# Designing a nanobody against a LysR family regulator

The target is a LysR family transcriptional regulator from Pseudomonas viridiflava.

Target sequence: MINHPQHKKYFAMRRLNLNHLHTFSLVIAHGSFSAAAERLHLTQPAVSLQVRQLEDQLNLRLIERVGKRLKPTSAGGALLQHISRTAAVVEDTLL

Starting nanobody, numbered sequentially along its chain: QVQLQESGGGLVQAGGSLRLSCAASEHSYVIFAMGWFRQAPGKEREFVAAIRWATGRTYYADSVKGRFTISRDNAKRTQYLQMSSLKPEDTAVYYCAARPPLYFGLSEEDYDYWGQGTQVTVSS

Structure prediction before any mutation:
Amino acid sequence: MINHPQHKKYFAMRRLNLNHLHTFSLVIAHGSFSAAAERLHLTQPAVSLQVRQLEDQLNLRLIERVGKRLKPTSAGGALLQHISRTAAVVEDTLL
Amino acid sequence: QVQLQESGGGLVQAGGSLRLSCAASEHSYVIFAMGWFRQAPGKEREFVAAIRWATGRTYYADSVKGRFTISRDNAKRTQYLQMSSLKPEDTAVYYCAARPPLYFGLSEEDYDYWGQGTQVTVSS
Repeated sequence: MINHPQHKKYFAMRRLNLNHLHTFSLVIAHGSFSAAAERLHLTQPAVSLQVRQLEDQLNLRLIERVGKRLKPTSAGGALLQHISRTAAVVEDTLL
Repeated sequence: QVQLQESGGGLVQAGGSLRLSCAASEHSYVIFAMGWFRQAPGKEREFVAAIRWATGRTYYADSVKGRFTISRDNAKRTQYLQMSSLKPEDTAVYYCAARPPLYFGLSEEDYDYWGQGTQVTVSS
């Protein structure tokens, strides 16, 4: 296997953390890290770290500040759509 | 942040029909499901119906199955509750609610966004 920077990033991404995806979705849904932290019963630094770890793992920015609001980037918006589709498949299995 | 606005409540005779509407703000990618809860005087708030936003899959409380129909219009970011064959027992404040992605429960605790409520009164 060739050691290529893109190949290393692929291996690092093969185990996505569902908790980090959930935290990201809640930060966007509630519009703040502190509100998401309250919902998750976590500290704000913990929520911030989880989102940063997700962004580092994907090598993508997922959240941007537009004025006083938190908004998803275009990559963040695409990820939210995929999260929603995956959640629907899981829920269909459970119900 | 998601904001919800209900409309369509009112007074109706038993056996009659009403259609409730609930419009959501433009951040629809943060809504996984929408639904209706109701609270009669002196009672706990109870689940009525829900619809998964992307697929349109519906869920109903046993007490309203066959009488109520939930639907949505994705383009308008609006859900509707068509209530038919109304009974005095359906009298309550009806609340629109929305559930973010990755919540998998169907109980009240899984809904983070709530409207102000609209009164439905069914006279005998």

Every structure and effect described here comes from computational prediction, not measurement.

## I31Y and Y113W

Q: How do I31Y and Y113W change predicted affinity for the target?

A: They raise it, and this design becomes the running best. In CDR1, I31 makes no lasting contact, whereas tyrosine reaches target G77, L80 and Q81. In CDR3, W113 still lies against target A29 and H30 but lacks Y113's hydrogen bond to the A29 backbone. The added aromatic packing at 31 may outweigh that loss.

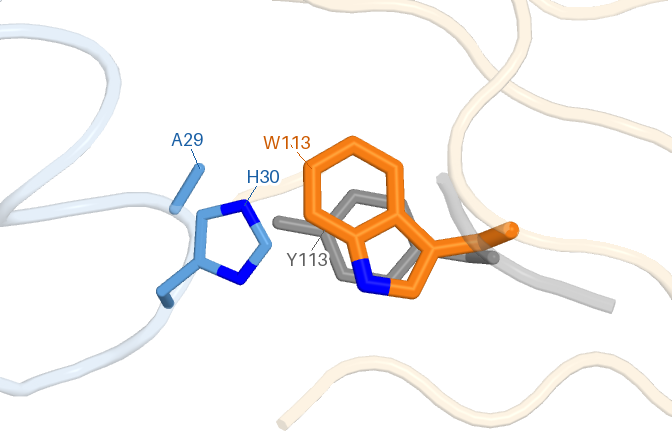
Y113W beside target A29 and H30, with the old side chain gray, the new one orange and target residues blue. In every panel, a dashed line is a polar contact in that particular model; the description keeps to bonds found in a majority of the models.

## Y103L and D112Y

Q: Does predicted binding rise after Y103L and D112Y?

A: Yes, and both are carried forward. In CDR3, L103 keeps contact with target H22 but gives up the hydrogen bond to R39. Position 112 trades its salt bridge with target R39 for packing against R39 and L26. A ring that covers both leucine and arginine's long stem may suit this patch better than a charge.

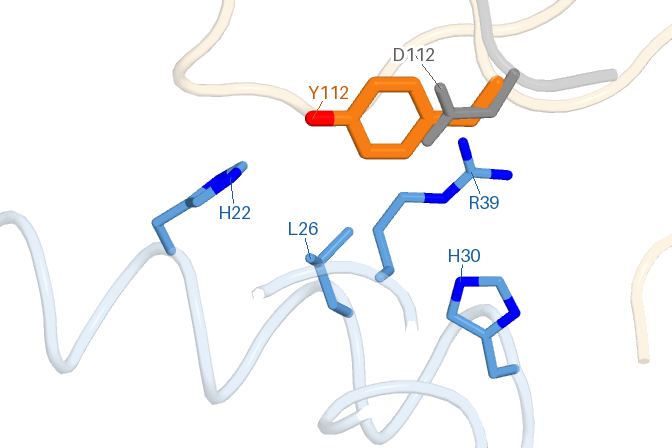
D112Y with target H22, L26, H30 and R39.

## F32H, R57Y and P100I

Q: What happens to predicted affinity when F32H, R57Y and P100I are introduced?

A: It falls sharply, so the running best stays. Beforehand, F32 touches target A29, R57 in CDR2 pairs with target D92, and P100 rests on target H22 and L26. The new design has no reliable binding pose, so contacts cannot identify the cause.

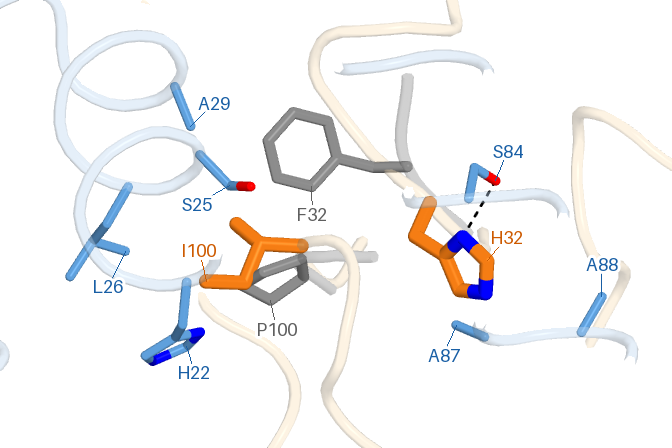
F32H and P100I near target H22, L26 and A29.

## Y31I, R52N, P101S and Y112D

Q: How do Y31I, R52N, P101S and Y112D change predicted affinity?

A: They lower it greatly and are discarded. I31 loses the tyrosine's contacts, and N52 in CDR2 loses the salt bridge to target E91. P101 nestles against target S25, I83 and S84, whereas serine only grazes S25. D112 regains the salt bridge to target R39 and bonds to H30, but leaves L26. These polar gains apparently cannot offset the combined losses.

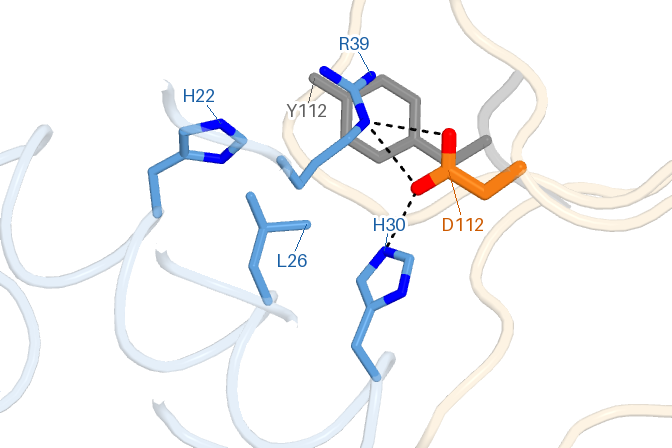
Y112D with target H22, L26, H30 and R39.

## R57E and G105I

Q: Does predicted binding rise after R57E and G105I?

A: No, it drops steeply, and the running best stands. No trustworthy pose emerges, so explanations are tentative. Glutamate at 57 would put a negative charge beside target D92, the arginine's former partner. Bulky isoleucine might disturb the CDR3 backbone where G105 hydrogen-bonds to target E91.

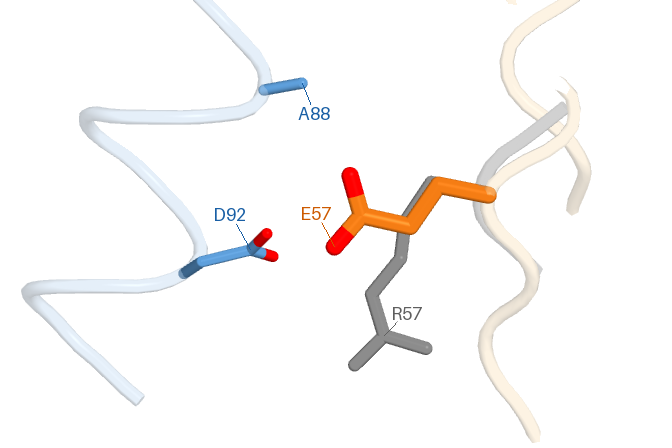
R57E near target A88 and D92.

## Y29I, T55S and D110S

Q: What happens to predicted affinity with Y29I, T55S and D110S?

A: It rises, giving a new running best. Binder positions 29 and 110 have no persistent target contact before or after. T55 in CDR2 leans on target R85, while the smaller serine just brushes R85 and A88. Nearby, binder A54 gains target Q81, but Y59 stops packing against target E91. The contacts do not clearly explain the gain.

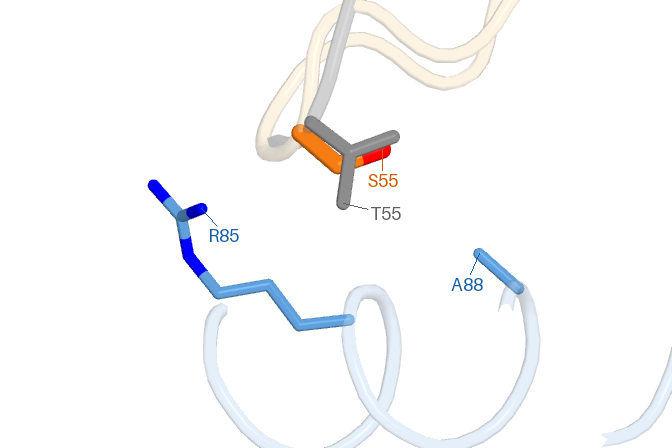
T55S beside target R85 and A88.

## Y59R, P101I, L106P and Y112W

Q: How do Y59R, P101I, L106P and Y112W change predicted affinity?

A: They lower it, and none is kept. R59 still touches target L95 but lacks the tyrosine's hydrogen bonds to E91 and D92, while P106 loses target L95. I101 and W112 keep their predecessors' partners, though binder P100 and L103 lose target H22. The lost bonds and thinner CDR3 packing could both contribute.

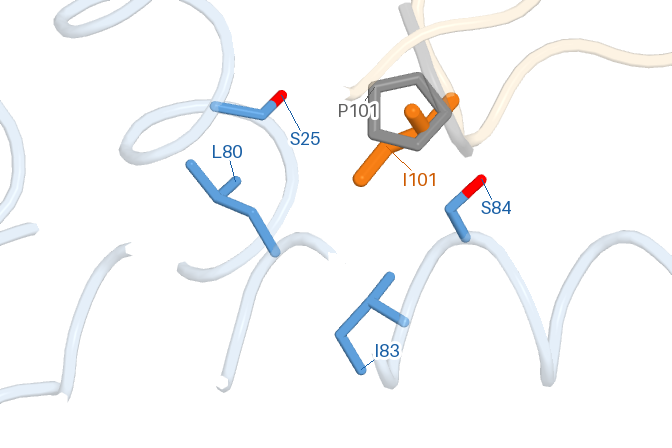
P101I among target S25, L80, I83 and S84.

## P100S and Y112S

Q: Does predicted binding rise after P100S and Y112S?

A: No, it falls sharply, leaving the running best unchanged. P100 covers target H22 and L26, and Y112 covers target L26 and R39. The serines replace this packing with hydrogen bonds to target S25 and R39, respectively. Small polar groups seem poor compensation for uncovering the hydrophobic L26.

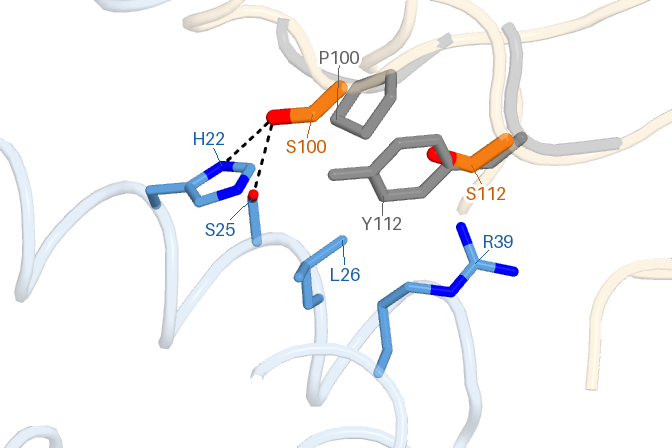
P100S and Y112S with target H22, S25, L26 and R39.

## Y59L and F104H

Q: What happens to predicted affinity when Y59L and F104H are introduced?

A: It drops a long way, so both are set aside. L59 touches target E91 and L95, but has no hydroxyl to bond with E91 and D92. F104 in CDR3 spans target A87, V90, E91 and L94, while the more polar histidine retains only E91. Either loss could matter on this helix, which mixes acidic and hydrophobic residues.

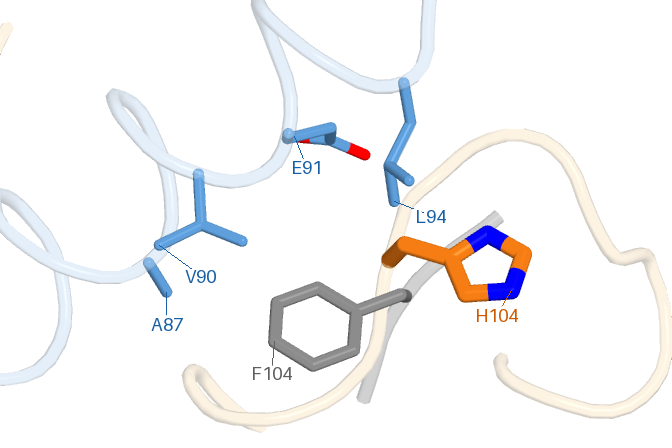
F104H against target A87, V90, E91 and L94.

## F32W and P101Q

Q: How do F32W and P101Q change predicted affinity?

A: They lower it greatly, and the running best holds. Despite its size, W32 only skims target A29, where phenylalanine packs. Q101 hydrogen-bonds to the backbone of target L80 and S84 but abandons S25 and I83. Binder A54 also loses target Q81 and R85. Proline's compact, rigid ring may fit this spot better than a flexible polar chain.

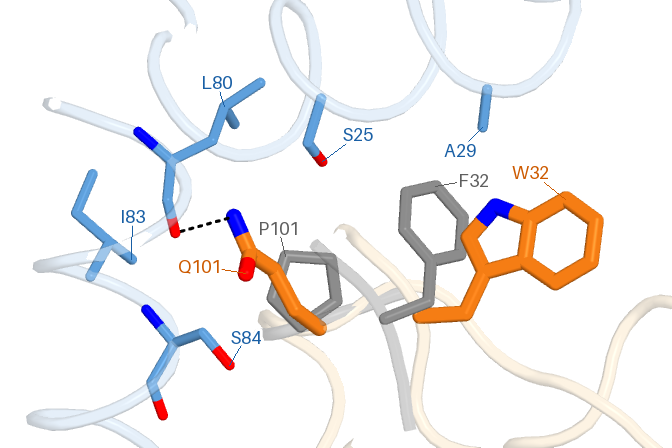
F32W and P101Q near target S25, A29, L80, I83 and S84.

## S28R and V30I

Q: Does predicted binding rise after S28R and V30I?

A: No, it falls, and neither is retained. In CDR1, R28 keeps serine's contact with target I28 and adds a hydrogen bond to its backbone. Neither valine nor isoleucine at 30 stays in touch with the target. Binder E26 loses its salt bridge to target R69, which may explain the decline.

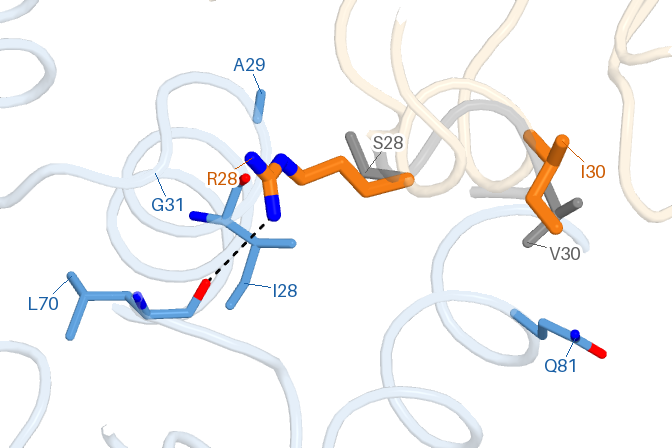
S28R and V30I near target I28, A29 and L70.

## Y31W, S55N, P100M and L102N

Q: What happens to predicted affinity with Y31W, S55N, P100M and L102N?

A: It falls steeply, and the design is dropped. W31 loses the tyrosine's hold on target P72, G77, L80 and Q81, and N55 loses serine's faint contacts. M100 keeps target H22 and L26 and adds S25. L102 sits against target L21, H22 and I83, but asparagine merely grazes A87, plausibly because that surface is largely hydrophobic. The whole pose shifts, obscuring individual effects.

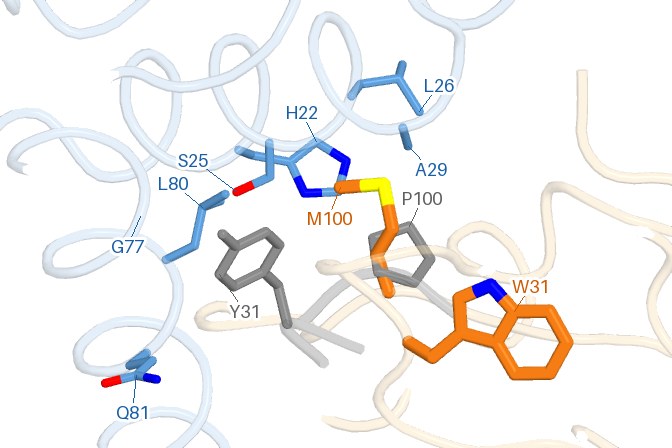
Y31W and P100M near target H22, L26, G77 and L80.

## F104A and Y112D

Q: How do F104A and Y112D change predicted affinity?

A: They lower it sharply, so the running best remains. A104 keeps target E91 but no longer reaches A87, V90 or L94. D112 forms a salt bridge with target R39 and again leaves L26. Removing both rings probably costs more packing than one charge pair can repay.

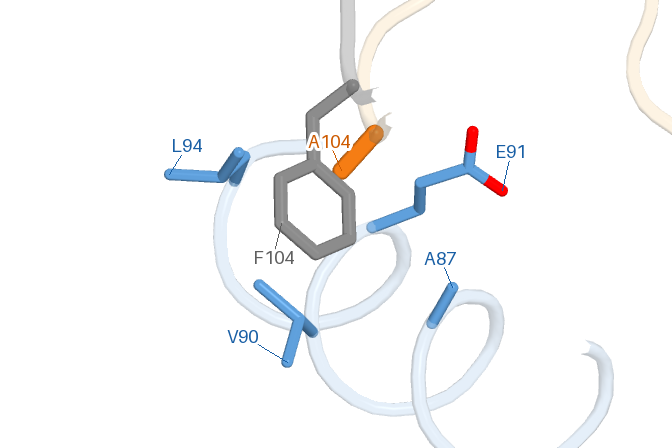
F104A against target A87, V90, E91 and L94.

## A54Q, R57N, R99H and G105S

Q: Does predicted binding rise after A54Q, R57N, R99H and G105S?

A: Yes, and all four enter the running best. Q54 keeps target Q81 but loses a backbone hydrogen bond to R85. N57 swaps the salt bridge with target D92 for a hydrogen bond and packs against A88. H99 gives up the salt bridge to target E91, while S105 preserves glycine's backbone bond to it. Binder Y59 and L106 gain contacts with E91, though F104 loses target A87. Neutral partners evidently can serve these acidic residues, but no single substitution can be credited.

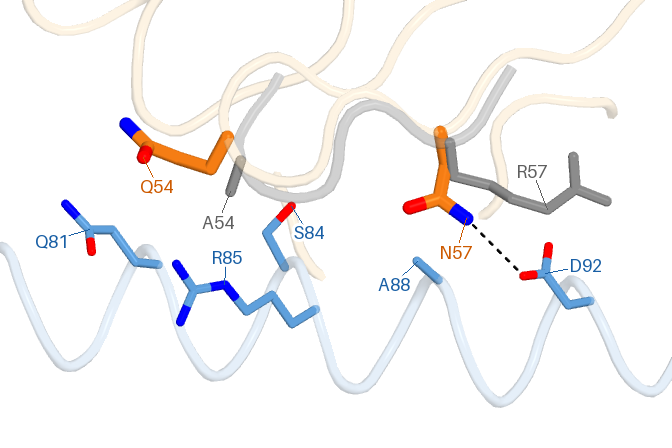
A54Q and R57N with target Q81, R85, A88 and D92.

## Y31R, R52K and Q54N

Q: What happens to predicted affinity when Y31R, R52K and Q54N are introduced?

A: It falls sharply, and none is carried forward. Beforehand, Y31 lies against target P72, G77 and L80, R52 pairs with target E91, and Q54 touches target Q81. Arginine may suit the first, nonpolar patch poorly, and lysine keeps the charge at 52 without arginine's flat, multiply bonding tip. With no dependable pose, these remain guesses.

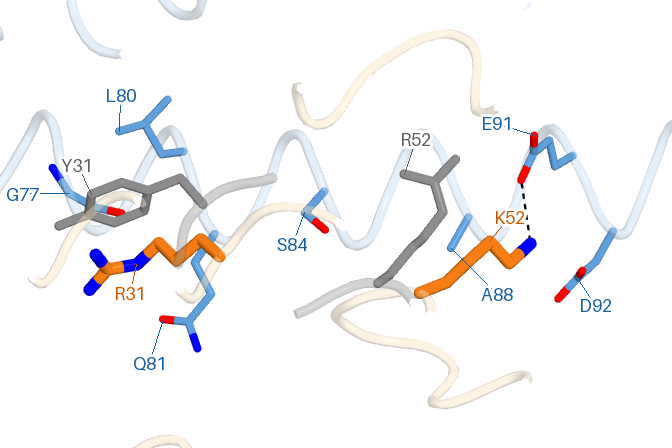
Y31R and R52K near target G77, L80, A88 and E91.

## Y31L, Y59W, L102F and S105R

Q: How do Y31L, Y59W, L102F and S105R change predicted affinity?

A: They lower it greatly, and the running best stands. L31 retains only target L80, and W59 loses target L95 and the hydrogen bond to D92. F102 trades target L21 for T86 and A87, while R105 replaces the backbone bond to target E91 with a salt bridge. Binder P101 also loses target S25 and S84, suggesting that the bulkier CDR3 fits less well.

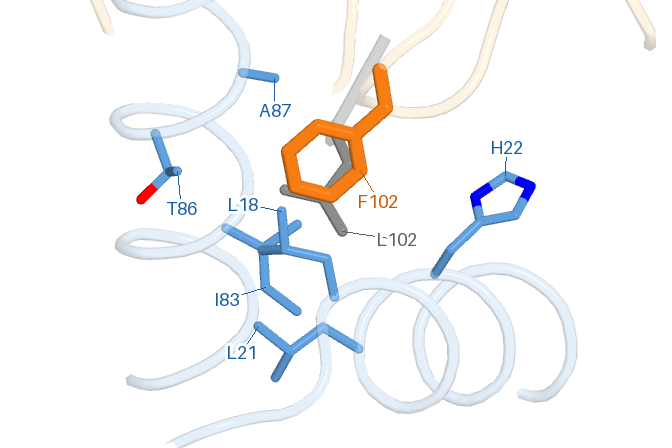
L102F among target L18, L21, H22, I83, T86 and A87.

## The final design

The overall best is the design produced by A54Q, R57N, R99H and G105S, which also carries Y29I, I31Y, T55S, Y103L, D110S, D112Y and Y113W. It is predicted to bind far better than the starting nanobody, with a confidently modelled interface.

Final sequence: QVQLQESGGGLVQAGGSLRLSCAASEHSIVYFAMGWFRQAPGKEREFVAAIRWQSGNTYYADSVKGRFTISRDNAKRTQYLQMSSLKPEDTAVYYCAAHPPLLFSLSEESYYWWGQGTQVTVSS

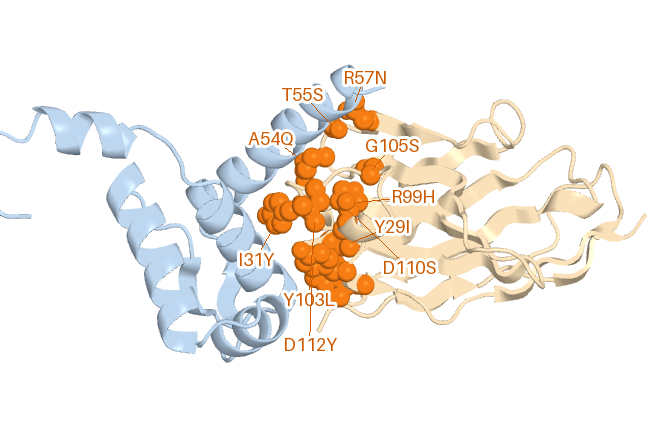
The whole final complex, with the target pale blue, the binder pale orange and side chains that differ from the start as orange spheres.

## What this target wants from a binder

Substitutions are always tested in groups here, so preferences at single positions are inferences.

The predictions favor broad packing across the target's helices. Binder P100, P101 and L102 supply compact nonpolar side chains for target L18, L21, H22, S25, L26 and I83. Aromatic rings cover the surrounding surface: Y31 on target P72, G77 and L80, F32 on A29, F104 on V90 and L94, Y112 on H22, L26 and R39, and W113 on L26, A29 and H30.

At target E91 and D92, the predictions favor one salt bridge, from binder R52, supported by neutral hydrogen bonds from N57, Y59 and the backbone of S105 and L106. A small residue appears to suit binder position 105.

The predictions disfavor designs that put small or polar residues at 100–102 or 104, an acid at 57, or aspartate or serine at 112. Extra bulk is no guarantee either: every design replacing Y31, F32 or Y59 fares worse, even with tryptophan. Above all, avoid giving up established packing for an extra hydrogen bond or salt bridge.